User: The target is N-alpha-acetyltransferase 40 from Digenea.

Target sequence: MVRKSEKGGLLAFRKAKAKELVDLANVVSDPLANALNSSDALSTTPSNFTLDLQCSRPQFLPEELLNDLFSILQKNMQSSWGWDEDKKRAETFSPKAWLLLCRIGVAQDSPKQMAGFVSFRFEREGQYAVLYCYDIQLREEFRGLSIGRYLMDVLSMVARTHRMERLLLTVFKANKRALKFFHTLGFKTDESDPSQFKDNPPVDYQILSKIL

Starting binder: DEEIDLVFIERLGGNEFIFQDEDGNQVSIIFEGDSVYIITDSPAVEEEAYFMVFESDEEQRERRQQRRR

Co-folded model of the target and the binder:
Amino acid sequence: MVRKSEKGGLLAFRKAKAKELVDLANVVSDPLANALNSSDALSTTPSNFTLDLQCSRPQFLPEELLNDLFSILQKNMQSSWGWDEDKKRAETFSPKAWLLLCRIGVAQDSPKQMAGFVSFRFEREGQYAVLYCYDIQLREEFRGLSIGRYLMDVLSMVARTHRMERLLLTVFKANKRALKFFHTLGFKTDESDPSQFKDNPPVDYQILSKIL
Amino acid sequence: DEEIDLVFIERLGGNEFIFQDEDGNQVSIIFEGDSVYIITDSPAVEEEAYFMVFESDEEQRERRQQRRR
Repeated sequence: MVRKSEKGGLLAFRKAKAKELVDLANVVSDPLANALNSSDALSTTPSNFTLDLQCSRPQFLPEELLNDLFSILQKNMQSSWGWDEDKKRAETFSPKAWLLLCRIGVAQDSPKQMAGFVSFRFEREGQYAVLYCYDIQLREEFRGLSIGRYLMDVLSMVARTHRMERLLLTVFKANKRALKFFHTLGFKTDESDPSQFKDNPPVDYQILSKIL
Repeated sequence: DEEIDLVFIERLGGNEFIFQDEDGNQVSIIFEGDSVYIITDSPAVEEEAYFMVFESDEEQRERRQQRRR
């Protein structure tokens, strides 16, 4: 069956191209390894410790490890309004997600510890291919060491390598620390944020993006 | 909201995309100037007539509400 439309063709093309980029990115075996083999440079790690990164689909990780990652998220977020443990676990460890694990070593001979993780996806958002950061979570004892900035720089590198056009995320308006953190990293209110539309009711979250 | 989840299969030249619907039917989308041509046996795409072949902007907005940090 052949069907024709004579309007919206540029937007439809951009959406089709964005979907192509997203689907190609999602079939790679290791998006972190691909990015590390590219010419993109990372920020240097903070000074007196080492960080080890691992990127994987949730289904290829042991359940014990997933439980440890979820405990970090739960401890950080369980007091948030609307917390639903089963729904959040299904979202964070969805087969559509990638997990970027970060382990920290402070002494040369000591075993490295889980410092935190990122849950992200390659997705189409409107006409754009994006890396959507669903969660960035650090254990409390490893905050304030610039690890969060380092992980977001890694996400930027991964996104660029796979031809994503933007980083996107959603943050509660009440989370002033996170808002300041992301603004310092160059994130701005995204054009999809509800405040960009005249008739939208007020919401308790903000959508931020960083154009790559 | 009427959505058709399509998976990219391949690109034929600069102006033709081959997708596949959830049931395995091929959906070819051809861009020529401002015109869009869709060639498919997919019943879902045929019933939607030039509706969005991807997740709607409203459903994406609702999903973003669930992804709070």

Expert: All structures and binding effects here are computed predictions, not measurements.

User: What does Gln66→Arg do in the binder?

Expert: Predicted binding is reduced. Neither version of this loop gives a reliable placement on the target, so contacts cannot explain why.

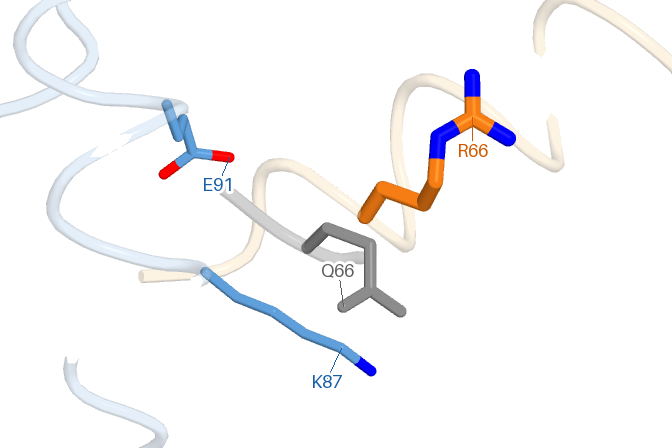
Gln66→Arg near target Lys87 and Glu91, with the old side chain gray, the new one orange and target residues blue. In every panel, a dashed line is a polar contact in that particular model; the text follows the consensus of the predictions, so the two can differ.

User: And Phe8→Leu in the first strand, with Tyr50→Glu in the first helix?

Expert: This design is less likely to bind, by the model. Its placement is still uncertain, and the starting binder remains the current lead.

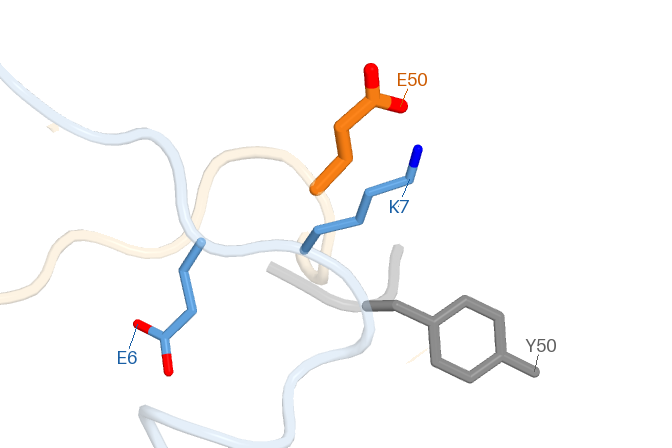
Tyr50→Glu near target Glu6 and Lys7, with the old binder overlaid on the new pose.

User: What about Leu6→Phe with Tyr50→Phe?

Expert: The modelled interface improves greatly, making this the current lead. The binder now has a defined position: the loop backbone at Phe6 hydrogen-bonds to target Lys19, and Phe50 rests against target Arg3. Aromatic rings suit arginine's flat charged group, but neither change can take sole credit.

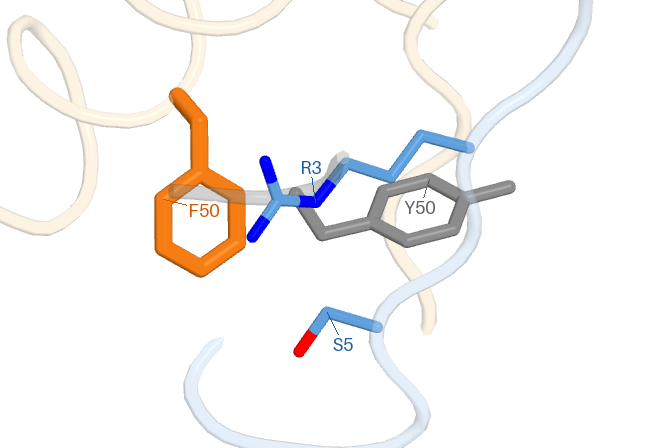
Tyr50→Phe near target Arg3 and Ser5, with the old binder overlaid on the new pose.

User: How does Glu55→Ile fare?

Expert: It is predicted to destabilize the complex severely. The backbone at Glu55 hydrogen-bonds to target Lys15, whereas the variant cannot be placed reliably. Branched isoleucine may disfavor the loop shape behind that bond.

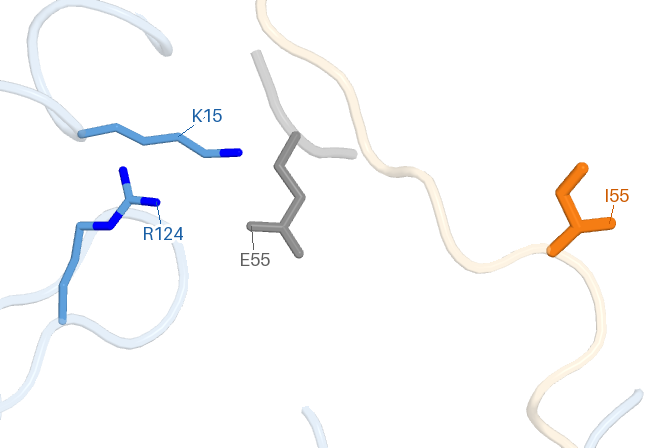
Glu55→Ile overlaid on the earlier pose, near target Lys15 and Arg124.

User: And Ile39→Val?

Expert: Predicted binding is essentially unchanged. Either fourth-strand side chain touches target Val2, which binder Tyr37 now also reaches, so a smaller hydrophobic residue seems adequate. Ile39 stays.

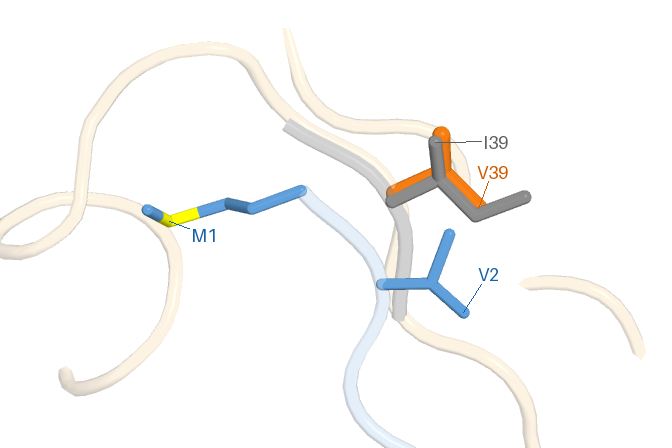
Ile39→Val beside target Met1 and Val2.

User: What does Val53→Leu do?

Expert: It is expected to enhance affinity and joins the current lead. Both residues reach from the first helix to target Ala12 and Ala16. The longer leucine probably fills the space over these small alanines more snugly.

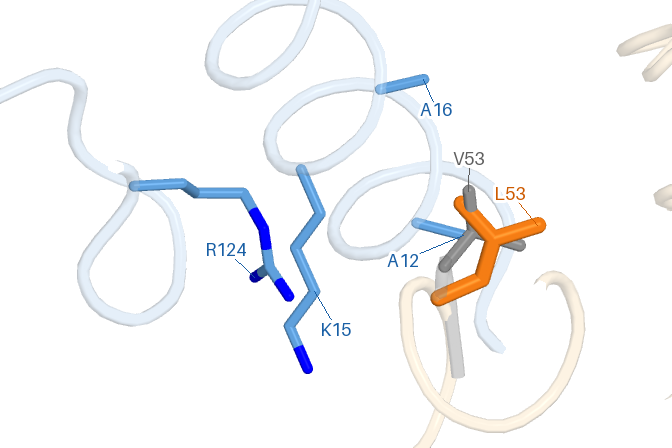
Val53→Leu with target Ala12, Lys15, Ala16 and Arg124.

User: What about Arg11→Gly with Met52→Phe?

Expert: The modelled interface deteriorates. Glycine removes the first strand's salt bridge to target Glu20. In the first helix, Phe52 keeps methionine's contact with target Lys19 and adds packing against Lys15, Ala16 and Arg124, but loses the backbone hydrogen bond to Arg124. Binder Asp34 also loses contacts. The extra packing may not repay these losses.

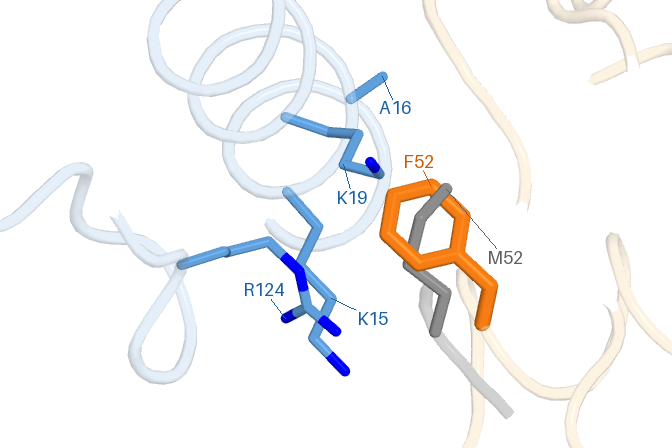
Met52→Phe among target Lys15, Ala16, Lys19 and Arg124.

User: And Glu3→Tyr with Asp41→Leu?

Expert: By the model, binding is far less likely, with no dependable placement. The original loop residues only graze target Lys96 and Met1, respectively, so their contacts do not explain such a drop.

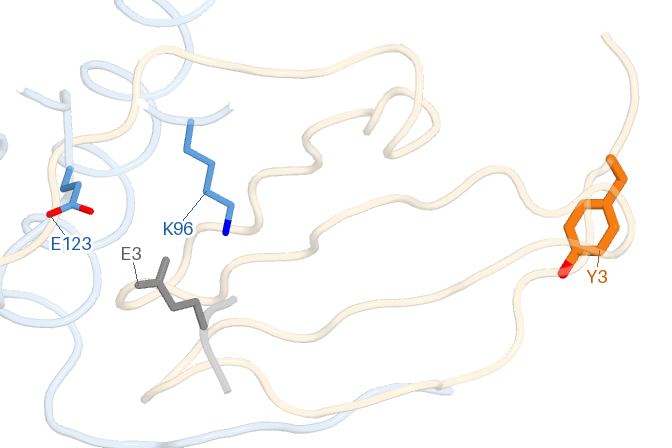
Glu3→Tyr overlaid on the earlier pose, near target Lys96 and Glu123.

User: How about Phe6→Leu with Phe51→Arg?

Expert: Predicted binding is improved, and both changes carry forward. Restored Leu6 keeps the backbone hydrogen bond to target Lys19, so that bond needs no ring. Neither residue at helix position 51 touches the target consistently, leaving the gain unexplained.

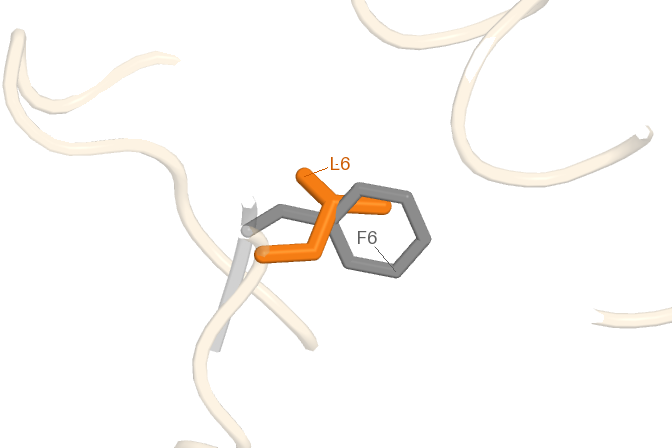
Phe6→Leu, with no target residue near enough to draw.

User: What follows from Glu46→Phe with Arg61→Leu?

Expert: Expected affinity is about the same, and neither is kept. Position 46 still lies against target Met1 and Arg3. In the second helix, Leu61 still meets target Phe197 but trades a hydrogen bond to the Ser192 backbone for contact with Pro194. Gains and losses here and elsewhere may cancel.

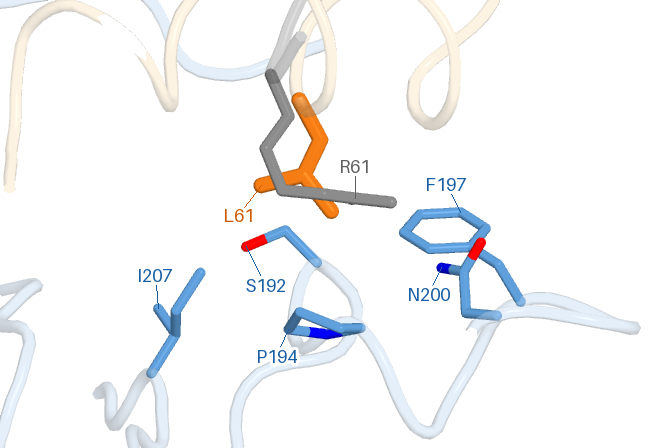
Arg61→Leu near target Ser192, Pro194 and Phe197.

User: And Glu46→Asp with Leu53→Phe?

Expert: The pair is predicted to destabilize the complex. Asp46 gains a salt bridge to target Arg3, and Phe53 reaches target Lys15 as well as both alanines, but binder Arg64 loses its hydrogen bond to target Arg124. The ring may be too bulky, though its effect is not isolated.

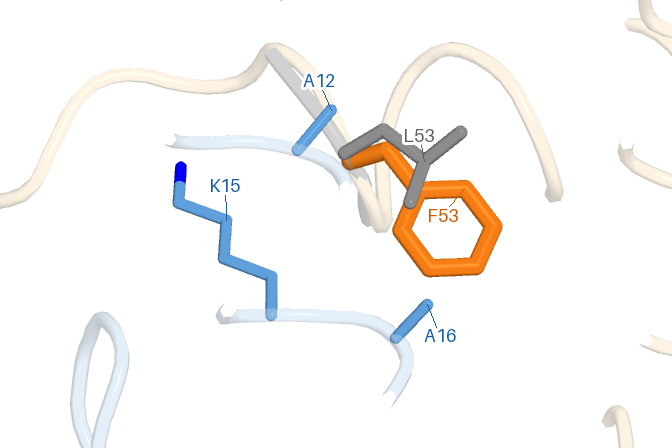
Leu53→Phe against target Ala12, Lys15 and Ala16.

User: What about Leu53→Arg with Arg67→His?

Expert: Predicted binding falls sharply, and the placement becomes unreliable. Position 53 would bring a charge to the target's alanine patch, while the tail gives up Arg67's salt bridge to target Glu123 and hydrogen bond to Tyr134. Either could be responsible.

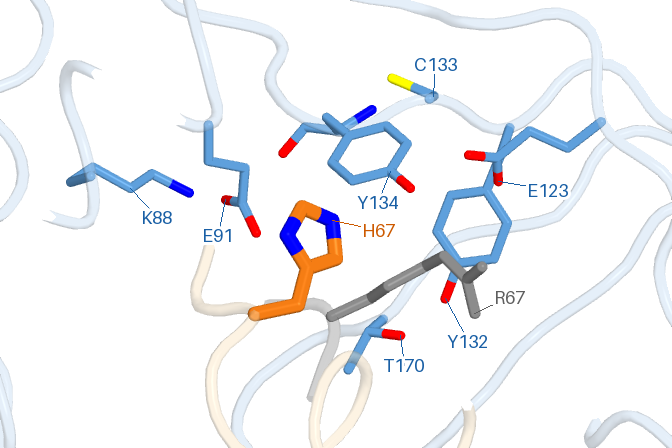
Arg67→His with target residues including Glu123 and Tyr134.

User: How do Val36→His and Ser42→Gly fare?

Expert: The modelled interface deteriorates greatly. His36 keeps the fourth strand's backbone pairing with target Ser5 and adds contacts there, but binder Asp34 loses contacts with target Lys7, Gly8 and Gly9. Gly42 loses serine's faint touch on target Met1. Histidine may displace the neighboring loop, or glycine may loosen its own.

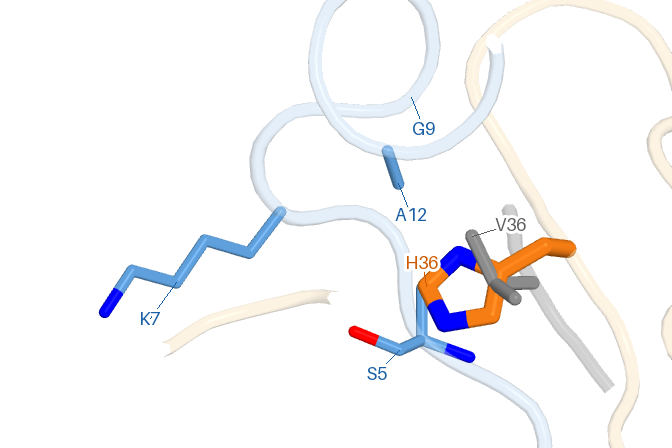
Val36→His near target Ser5, Lys7, Gly9 and Ala12.

User: And Phe50→Glu with Glu62→Arg?

Expert: Predicted binding holds about level, so the current lead stands. Glu50 replaces packing against target Arg3 with a salt bridge, perhaps offset by lost contacts at binder Asp34. Helix position 62 makes no lasting contact either way.

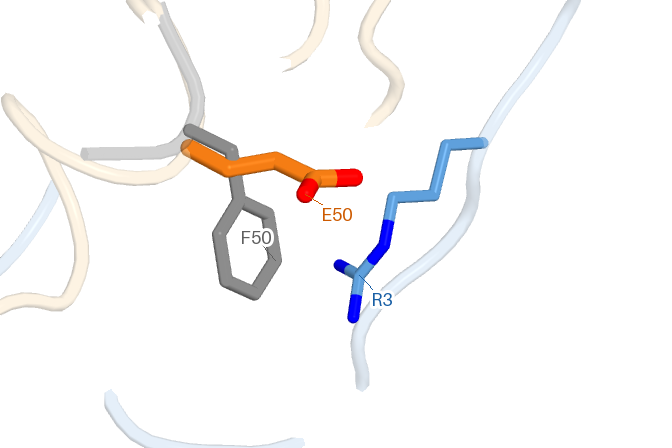
Phe50→Glu beside target Arg3.

User: What about Phe50→Leu with Gln66→Arg?

Expert: This design is about as likely to bind, by the model, and is not adopted. Leu50 only brushes target Arg3, and binder Asp34 loses hydrogen bonds. Previously unengaged, position 66 gains a salt bridge to target Glu123, which may compensate.

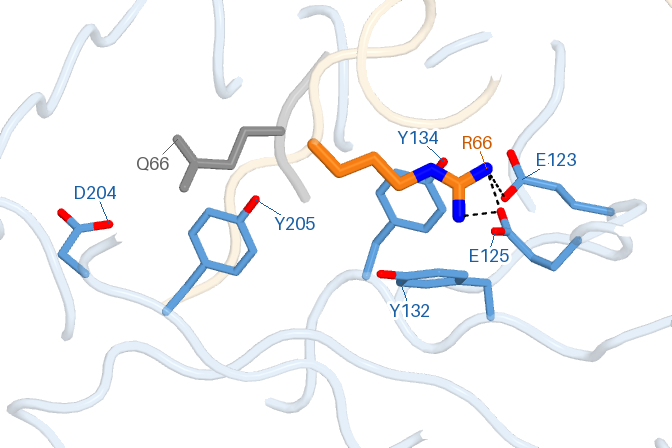
Gln66→Arg with target residues including Glu123 and Glu125.

User: And Phe50→Tyr with Gln66→Glu?

Expert: Expected affinity barely moves, and the current lead stays. Tyrosine lies against target Arg3 as phenylalanine does, while position 66 remains unengaged. Phe50 therefore seems dispensable in this background, despite belonging to the earlier large gain.

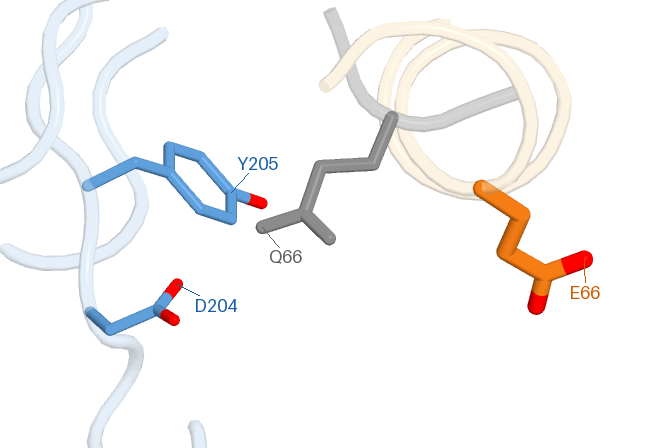
Gln66→Glu near target Asp204 and Tyr205.

User: What do Ile38→Tyr and Thr40→Met do?

Expert: They are expected to reduce affinity. Both strand positions keep their backbone bonds, to target Arg3 and Met1 respectively, and add packing there. However, binder Val7, Tyr37 and Ile39 lose contacts with target Asp23, Lys4 and Val2, suggesting that the larger side chains shift the sheet.

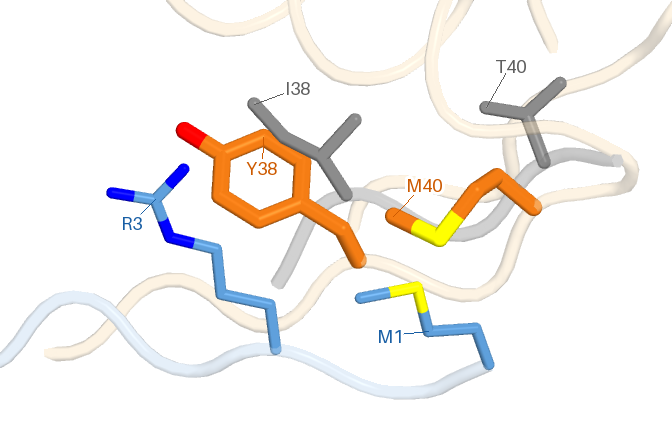
Ile38→Tyr and Thr40→Met beside target Met1 and Arg3.

User: Which design is best overall, and what does this target want?

Expert: The best carries Tyr50→Phe, Phe51→Arg and Val53→Leu, and its predicted binding is greatly improved over the start.

Final binder: DEEIDLVFIERLGGNEFIFQDEDGNQVSIIFEGDSVYIITDSPAVEEEAFRMLFESDEEQRERRQQRRR

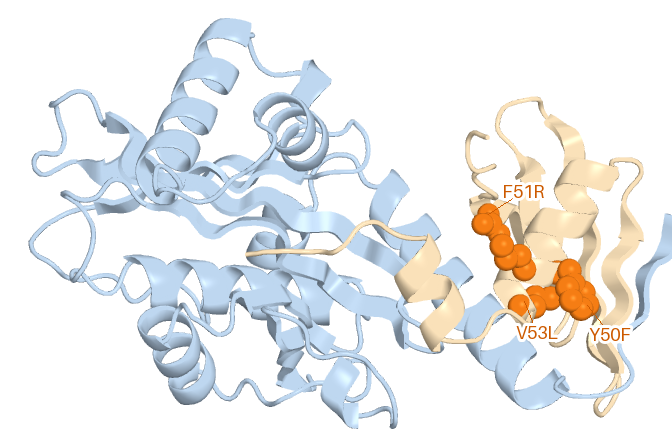
The whole final complex, with the target pale blue, the binder pale orange and side chains differing from the start as orange spheres.

The predictions favor a binder strand that pairs with the target's N-terminus, through the backbones of Val36, Ile38 and Thr40. Compact, beta-branched side chains seem to suit it, with isoleucine or valine at 39. Nearby, binder Asp34 holds the backbone of target Gly8 and Gly9.

They also favor a hydrophobic face against the target helix spanning Ala12 to Leu24. Binder Phe8, Phe17, Phe31, Met52 and Phe54 contribute, and leucine is preferred to valine at 53. Polar contacts complete the interface: binder Arg11, Arg64 and Arg67 pair with target Glu20, Glu125 and Glu123, and the backbone of binder Glu55 bonds to target Lys15. Binder position 50 appears to accept varied chemistry.

The predictions argue against isoleucine at binder position 55. Less certainly, because the changes come in pairs, they discourage bulkier residues at 36, 38 and 40, a ring or charge at 53, removing Arg11 or Arg67, and making Glu3 and Asp41 hydrophobic. Added local contacts often bring no predicted benefit when others are lost elsewhere.